The target was an SCP2 domain-containing protein from Gammaproteobacteria.

Target sequence: MQDARELLTRLPLCFKPDAAGDLSMTAQYLTQHPVYITIENGHCSAHEGLARAPDVTFRIRDDHLIKLMTGRMRGITAFLTGRLKVEGNYRLAQKLQQVFDTSRLR

Starting minibinder sequence: PSLVERSRGAFARLAASLSPEELERFFEEAERAFYRGVNQAAGSSDEVVQAQFFYNLNRLAARKSKDPDLKRELEGLAAEFGEILRAN

Computed backbone of the complex, before any changes:
């Protein structure tokens, strides 16, 4: 069992560079303690705080984020029930789901 | 509120009205509608991709709605996204 900040800061450990290709993006998670993820040139890193110009922003409570990251809730479920708000680039939000193997976070 | 925010509000109200079995089927169909929208708008701008996604979702949500007022609201939202698609 982890907290949301810990899960988000560990997300780069689950990154799949070969799935990312030349993807370049910044994803911001507006949890209680915000974290943003940068992907560029096959590299992924996490940073506590707010990004200057995120491509996509996820607004979600910590307990719901934990369920998403551990596979207890699907992204579409969170979105349709209002638990997850997505602002910005929906194509990149979809791509982001494909470049991490989060089985290690469960 | 934007068309996207109005749609999300309507989806939440629909979801609250469905049984667990109906919800699971709706979620499965919505996920397919999401991926279909991205594929349908391949090569288009981010705005067109978003409009296609919400067009598909509002139409699906309308078909699942039992409340005639909510159904009309969802159909109206779908029509608005349809206008965006037609203009591009």

Nothing here rests on binding measurements, as every structure and every outcome was predicted by computation.

## Round 1: Glu28 to Gln

Mutating binder Glu28 to Gln appeared to be neutral for predicted binding. Both side chains, in the binder's second helix, only grazed target Arg74, which suggests that the negative charge contributed little from this position. The starting design remained the current lead, the design on which the next mutation was made.

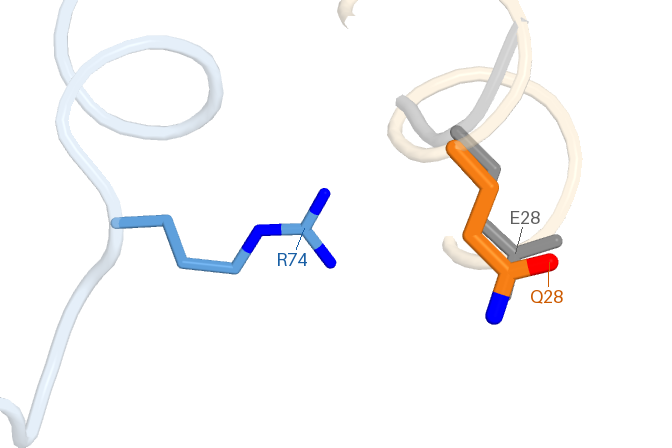
Binder Glu28 to Gln beside target Arg74, with the old side chain in gray, the new one in orange and the target in blue. Throughout, dashed lines are the polar contacts of just the one model drawn; the discussion ignores those that don't recur across predictions.

## Round 2: Leu57 to Ile

For modelled binding to the target, Leu57 to Ile was inconsequential. Leucine, in the third helix, lay at the edge of target Phe79 and Leu80, whereas its isomer settled against Leu80. Binder Arg8 and Gln50 gained hydrogen bonds, but binder Ala30 lost contact with target Ile76. The rearrangement brought no net advantage, and the mutation was not kept.

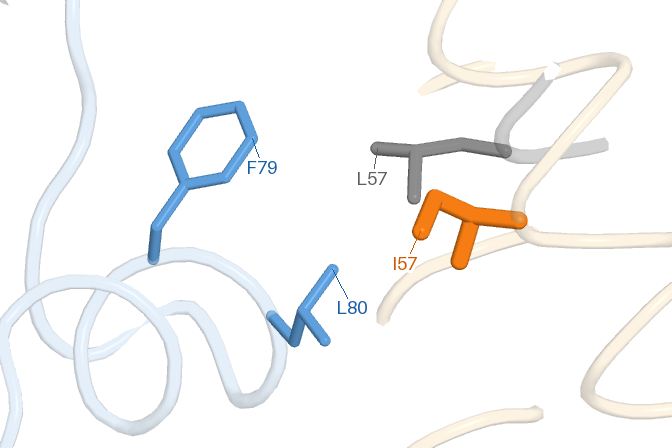
Binder Leu57 to Ile, with target Phe79 and Leu80.

## Round 3: Ala15 to Ile

Upon mutation of Ala15 to Ile, the complex was predicted to form more readily. Alanine, in the first helix, scarcely reached target Leu80, while the larger isoleucine rested against it. Better burial of this hydrophobic side chain probably outweighed the loss of a salt bridge between binder Asp46 and target Arg91. The variant became the current lead.

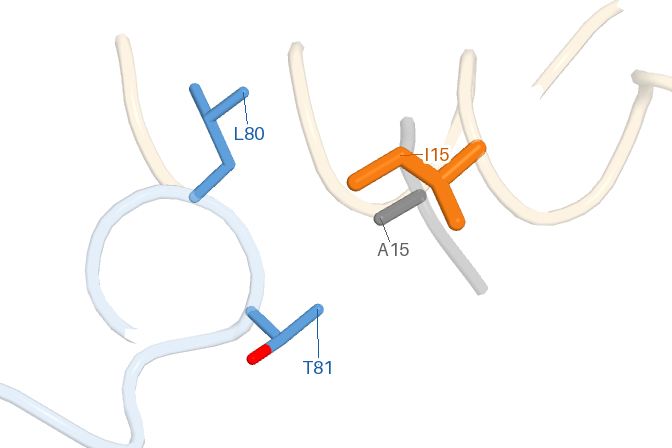
Binder Ala15 to Ile, with target Leu80 and Thr81.

## Round 4: Positions 26, 53, 54 and 57

Together, Phe26 to Leu, Phe53 to Glu, Phe54 to Ser and Leu57 to Ser appeared to compromise predicted binding severely. The original residues, in the second and third helices, had between them covered target Ile76, Phe79, Leu80 and Tyr90. The variant could not be placed reliably on the target and was discarded. Polar groups facing a hydrophobic surface were a likely cause, although no single mutation could be blamed.

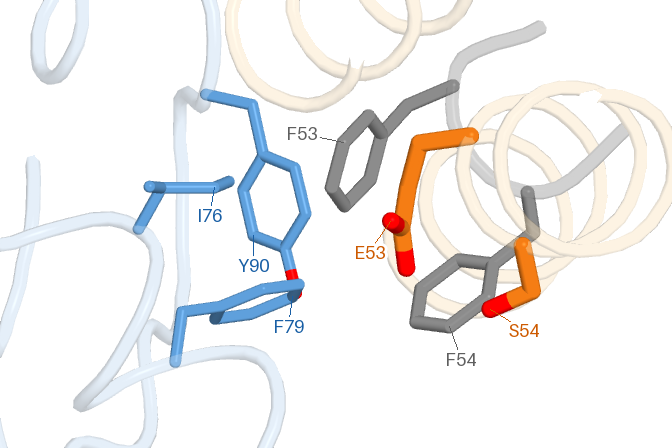
Binder Phe53 to Glu and Phe54 to Ser, with target Ile76, Phe79 and Tyr90.

## Round 5: Gln50 to Tyr

For computed binding, Gln50 to Tyr was harmful. Glutamine, in the third helix, had lain against target Tyr90, and tyrosine reached target Phe79 as well. However, binder Phe54 parted from target Tyr90, and binder Ile15 from target Leu80. The added ring may have made room for itself at the expense of existing packing, and Gln50 was retained.

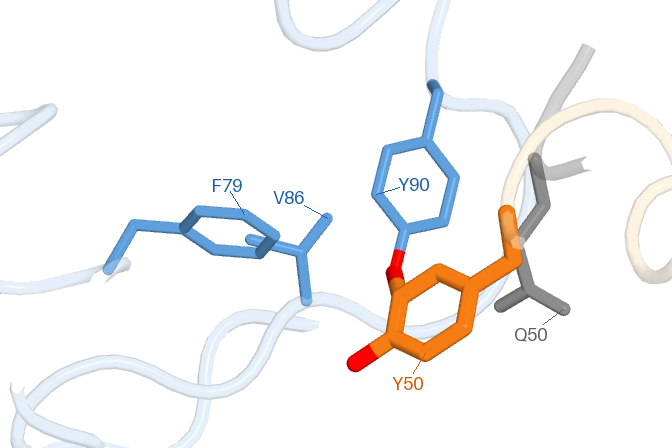
Binder Gln50 to Tyr, with target Phe79, Val86 and Tyr90.

## Round 6: Val38 to Leu

With Val38 changed to Leu, the modelled complex formed about as readily as before. Valine, in the second helix, touched target Arg91 and Gln94; leucine added contact with target Tyr90 and a backbone hydrogen bond to Arg91. These gains were perhaps offset by losses elsewhere, including the salt bridge from binder Glu31 to target Arg74. The current lead was unchanged.

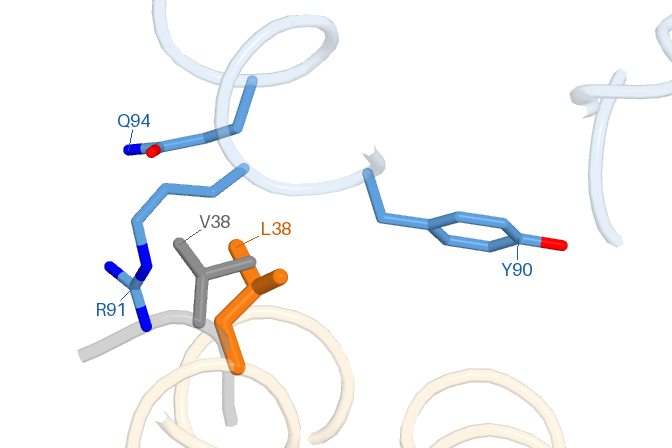
Binder Val38 to Leu, with target Tyr90, Arg91 and Gln94.

## Round 7: Positions 11, 30, 34 and 57

In the predictions, combining Phe11 to Gln, Ala30 to Gly, Phe34 to Asn and Leu57 to Val appeared to weaken binding greatly. Binder Phe11 had met target Leu80, binder Ala30 target Ile76, and binder Phe34 target Tyr90 and Gln94. No dependable bound structure emerged, and the set was rejected. Every mutation removed nonpolar surface, and glycine may also have loosened the second helix, but these effects could not be separated.

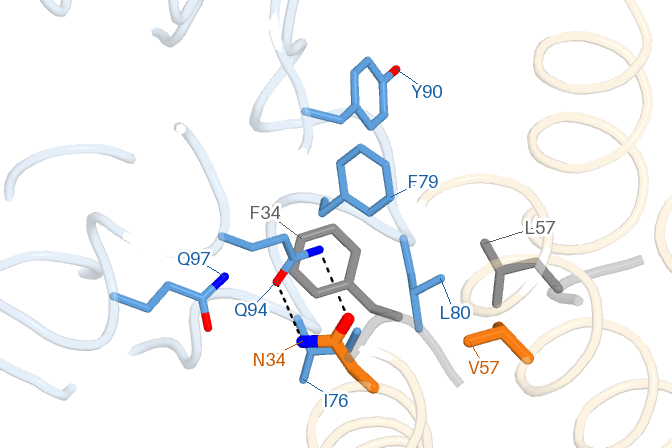
Binder Phe34 to Asn and Leu57 to Val, with target Ile76, Phe79, Leu80, Tyr90, Gln94 and Gln97.

## Round 8: Positions 8, 38, 42 and 46

For predicted binding, the set of Arg8 to Gln, Val38 to Tyr, Ala42 to Arg and Asp46 to Ser was detrimental. Binder Gln8 and Tyr38 formed hydrogen bonds to the target's Phe79 backbone and Arg91, respectively. However, Arg42, in a binder loop, brought a positive charge near that same arginine, and Ser46 gave up the aspartate's contacts with target Gly88 and Asn89. Either could have contributed to the decline, and none of the four mutations was kept.

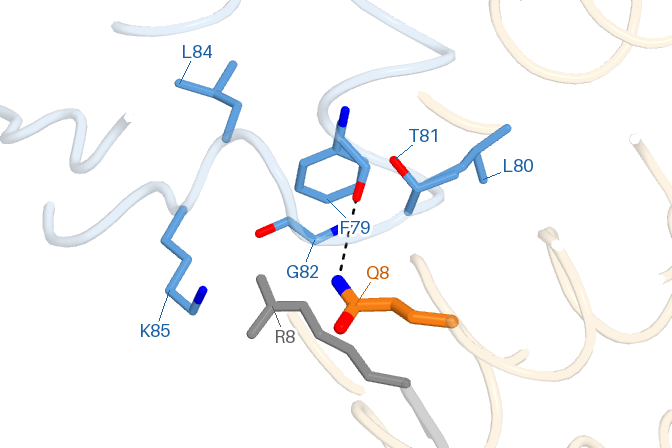
Binder Arg8 to Gln, with target Phe79, Leu80, Thr81, Gly82, Leu84 and Lys85.

## Round 9: Asp46 to Asn

After mutation of Asp46 to Asn, the complex was expected to form about as readily. Aspartate, early in the third helix, had touched target Gly88 and hydrogen bonded to target Asn89. Asparagine bonded instead to the target backbone at Gly88 and Tyr90. One polar arrangement apparently substituted for another, so the charge seemed dispensable. The current lead kept Asp46.

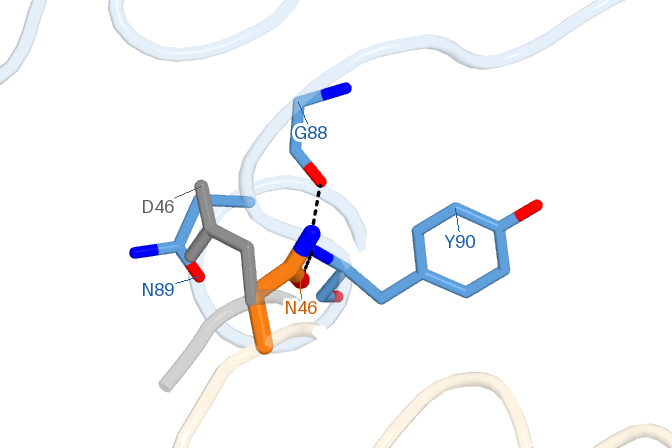
Binder Asp46 to Asn, with target Gly88, Asn89 and Tyr90.

## Round 10: Leu57 to Ile alongside Ile15

Leu57 to Ile, now made in the presence of Ile15, appeared neutral for computed binding. Leucine had brushed target Phe79 and Leu80, and isoleucine brushed only the latter. Binder Gln50 gained a hydrogen bond to target Tyr90, while binder Ile15 slipped off target Leu80. As in round 2, the two equally sized side chains seemed interchangeable, and leucine stayed.

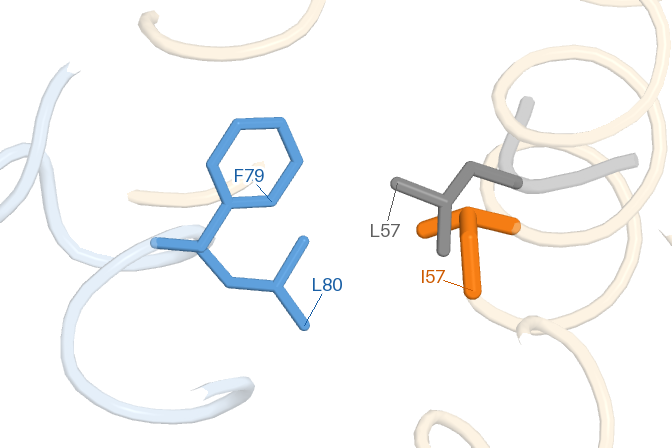
Binder Leu57 to Ile, shown against target Phe79 and Leu80.

## Round 11: Positions 26, 30, 34 and 54

For modelled binding, the combination of Phe26 to Trp, Ala30 to Lys, Phe34 to Tyr and Phe54 to Tyr was very harmful. The replaced residues had contacted target Ile76, Phe79, Leu80, Tyr90 and Gln94, and the variant yielded no credible complex. Larger, more polar rings and a lysine in place of a small alanine plausibly fitted this largely nonpolar surface poorly, though their separate effects were unknown. The current lead stood.

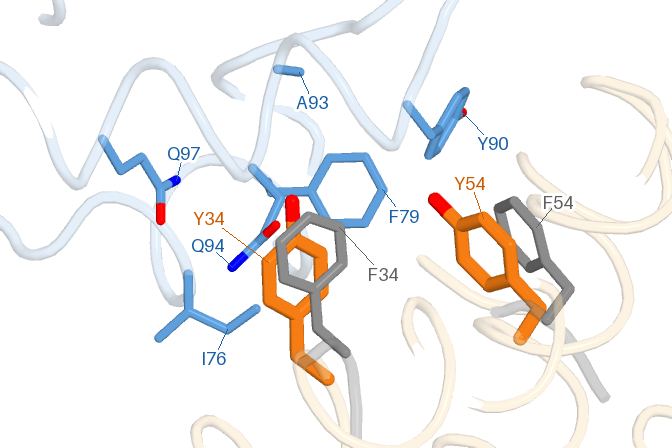
Binder Phe34 to Tyr and Phe54 to Tyr, with target Ile76, Phe79, Tyr90, Ala93, Gln94 and Gln97.

## Round 12: Val38 to Trp

Upon mutation of Val38 to Trp, the predicted complex formed less readily. Tryptophan kept contact with target Arg91 and Gln94 and added Tyr90, but binder Ile15, Glu31 and Phe34 lost their packing against target Leu80, Ile76 and Gln94, respectively. Since leucine had been tolerated, the site may accept a modest increase in size but not an indole ring. Valine was retained.

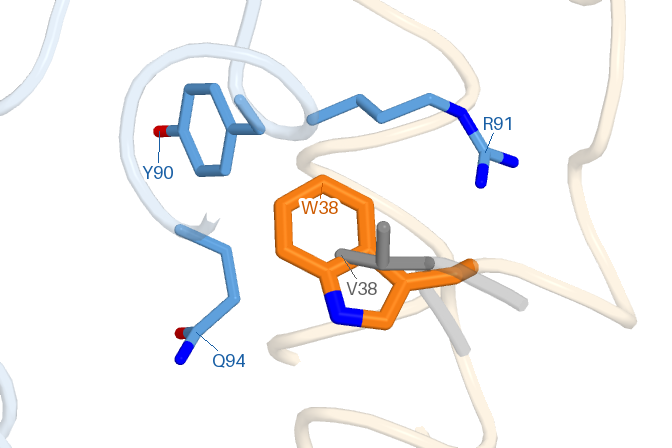
Binder Val38 to Trp, with target Tyr90, Arg91 and Gln94.

## Round 13: Gln50 to Glu

Gln50 to Glu appeared to boost predicted binding. Glutamate preserved the packing against target Tyr90 and added a hydrogen bond to it, while binder Phe34 moved onto target Ile76 and Phe79. Glutamine had bonded to Tyr90 in several neutral variants, so the benefit may reflect the carboxylate being a stronger acceptor for the tyrosine hydroxyl. Although some contacts lapsed, including that of binder Ile15 with target Leu80, this variant became the current lead.

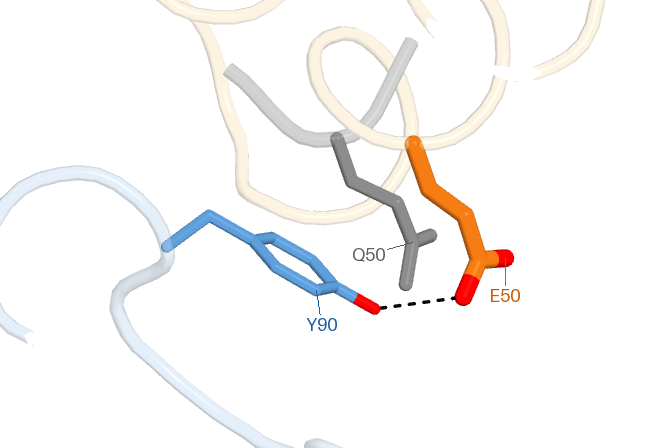
Binder Gln50 to Glu, with target Tyr90.

## Round 14: Arg8 to Asn

For computed binding to the target, Arg8 to Asn was unfavorable. Arginine, in the first helix, had hydrogen bonded to the backbone of target Phe79 and touched target Gly82. Asparagine did both, and also engaged the target's Leu80 backbone and Thr81. Its own contacts therefore did not explain the decline, which may have arisen as binder Phe34 left target Ile76 and binder Phe53 left target Phe79. The current lead was unchanged.

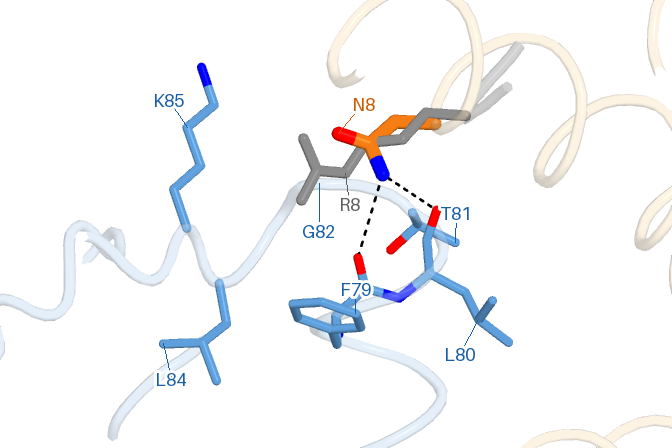
Binder Arg8 to Asn, with target Phe79, Leu80, Thr81, Gly82, Leu84 and Lys85.

## Round 15: Leu57 to Val

With Leu57 mutated to Val, the complex was predicted to form less readily. Leucine rested on target Leu80 in the current lead, as did valine, but binder Phe34 shifted from target Ile76 and Phe79 to Gln94. Given the earlier tolerance of isoleucine, which is also beta-branched, reduced volume was a likelier cause than branching. Leucine was kept.

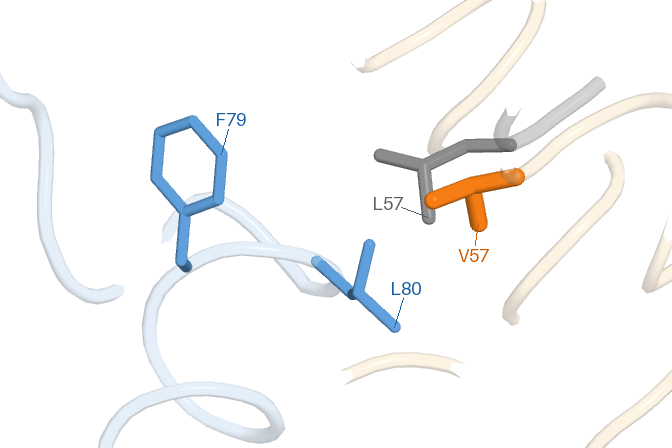
Binder Leu57 to Val, with target Phe79 and Leu80.

## Round 16: Phe34 to Leu

In the models, Phe34 to Leu appeared to leave binding about the same. From the second helix, leucine reached target Ile76 and Phe79 just as phenylalanine had. This suggested that the position called for a hydrophobic side chain, though not necessarily an aromatic one. The mutation was not carried forward.

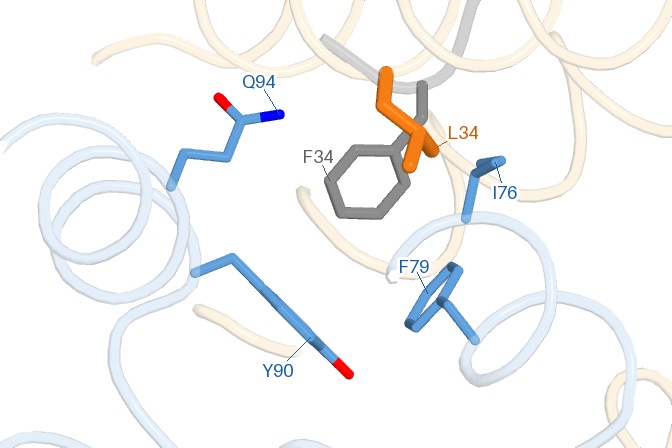
Binder Phe34 to Leu, with target Ile76, Phe79, Tyr90 and Gln94.

## Round 17: Phe53 to Val

For predicted binding, Phe53 to Val was highly beneficial. Valine, in the third helix, maintained the ring's contacts with target Phe79 and Tyr90. Meanwhile, binder Ala30 regained target Ile76, binder Glu31 its salt bridge to target Arg74, and binder Phe34 its contact with target Tyr90. The smaller side chain may have let the second helix seat more closely while keeping the surface nonpolar. This variant became the current lead.

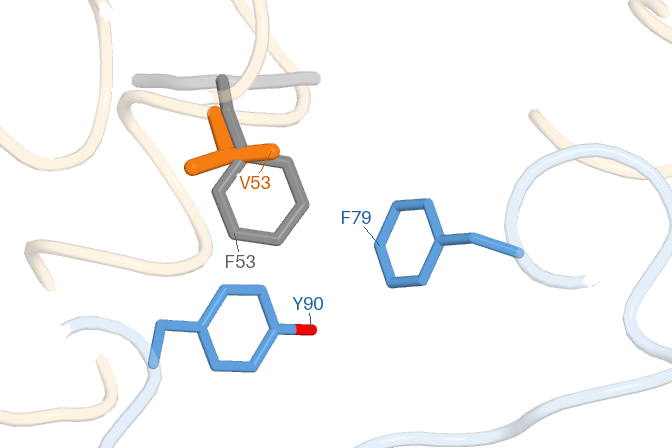
Binder Phe53 to Val, with target Phe79 and Tyr90.

## Round 18: Positions 8, 27, 28 and 31

Upon mutation of Arg8 to Asn, Phe27 to Leu, Glu28 to Asn and Glu31 to Ala, the modelled complex formed more readily. Where binder Arg8 had only touched target Gly82, Asn8 also hydrogen bonded to the target backbone at Phe79 and Leu80. In the binder's second helix, residue 27 moved from target Thr77 and Leu80 to Arg74 and Ile76, Asn28 hydrogen bonded to that arginine, and Ala31 stayed against the isoleucine.

These contacts apparently compensated for the lost salt bridges from binder Glu24 and Glu31 to target Arg74. No single mutation could be credited, particularly as Arg8 to Asn alone had fared worse in an earlier background. All four were kept.

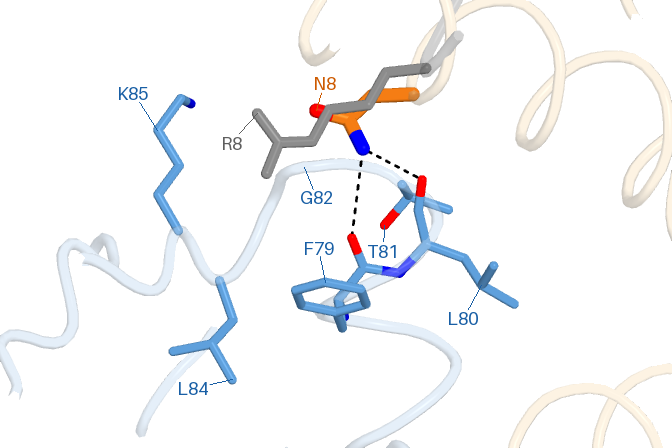
Binder Arg8 to Asn, shown against target Phe79, Leu80, Thr81, Gly82, Leu84 and Lys85.

## The final design and the target's preferences

The design from round 18 was the best overall and was predicted to bind far better than the start. It carried the new residues Asn8, Ile15, Leu27, Asn28, Ala31, Glu50 and Val53.

Final sequence: PSLVERSNGAFARLIASLSPEELERFLNEAARAFYRGVNQAAGSSDEVVEAQVFYNLNRLAARKSKDPDLKRELEGLAAEFGEILRAN

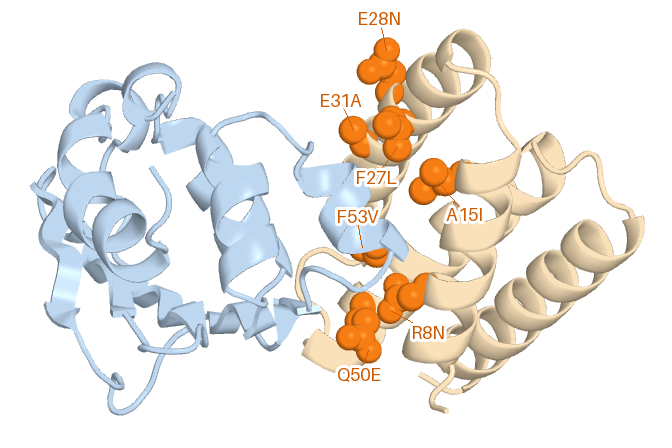
The whole final complex, with the target in pale blue, the binder in pale orange and the side chains that differ from the start as orange spheres.

The predictions favored a well-fitted hydrophobic face over target Ile76, Phe79, Leu80 and Tyr90. Binder Phe11, Ile15, Phe26 and Leu57 surrounded target Leu80; binder Leu27, Ala30 and Ala31 covered target Ile76; and binder Phe34, Val53 and Phe54 lay against the target's two aromatic rings. The preferred size depended on the position: isoleucine over alanine at 15, valine over phenylalanine at 53, and leucine over valine at 57, with either phenylalanine or leucine serving at 34.

Around this core, the models favored a glutamate at binder position 50 to hydrogen bond with target Tyr90. As part of a combined change, they also favored asparagines at binder positions 8 and 28, facing the target backbone and Arg74, and salt bridges to that arginine were not required. They disfavored bulky rings at binder positions 38 and 50, and possibly a positive charge near target Arg91. The largest predicted losses came from changing several core residues at once in ways that made the hydrophobic face more polar.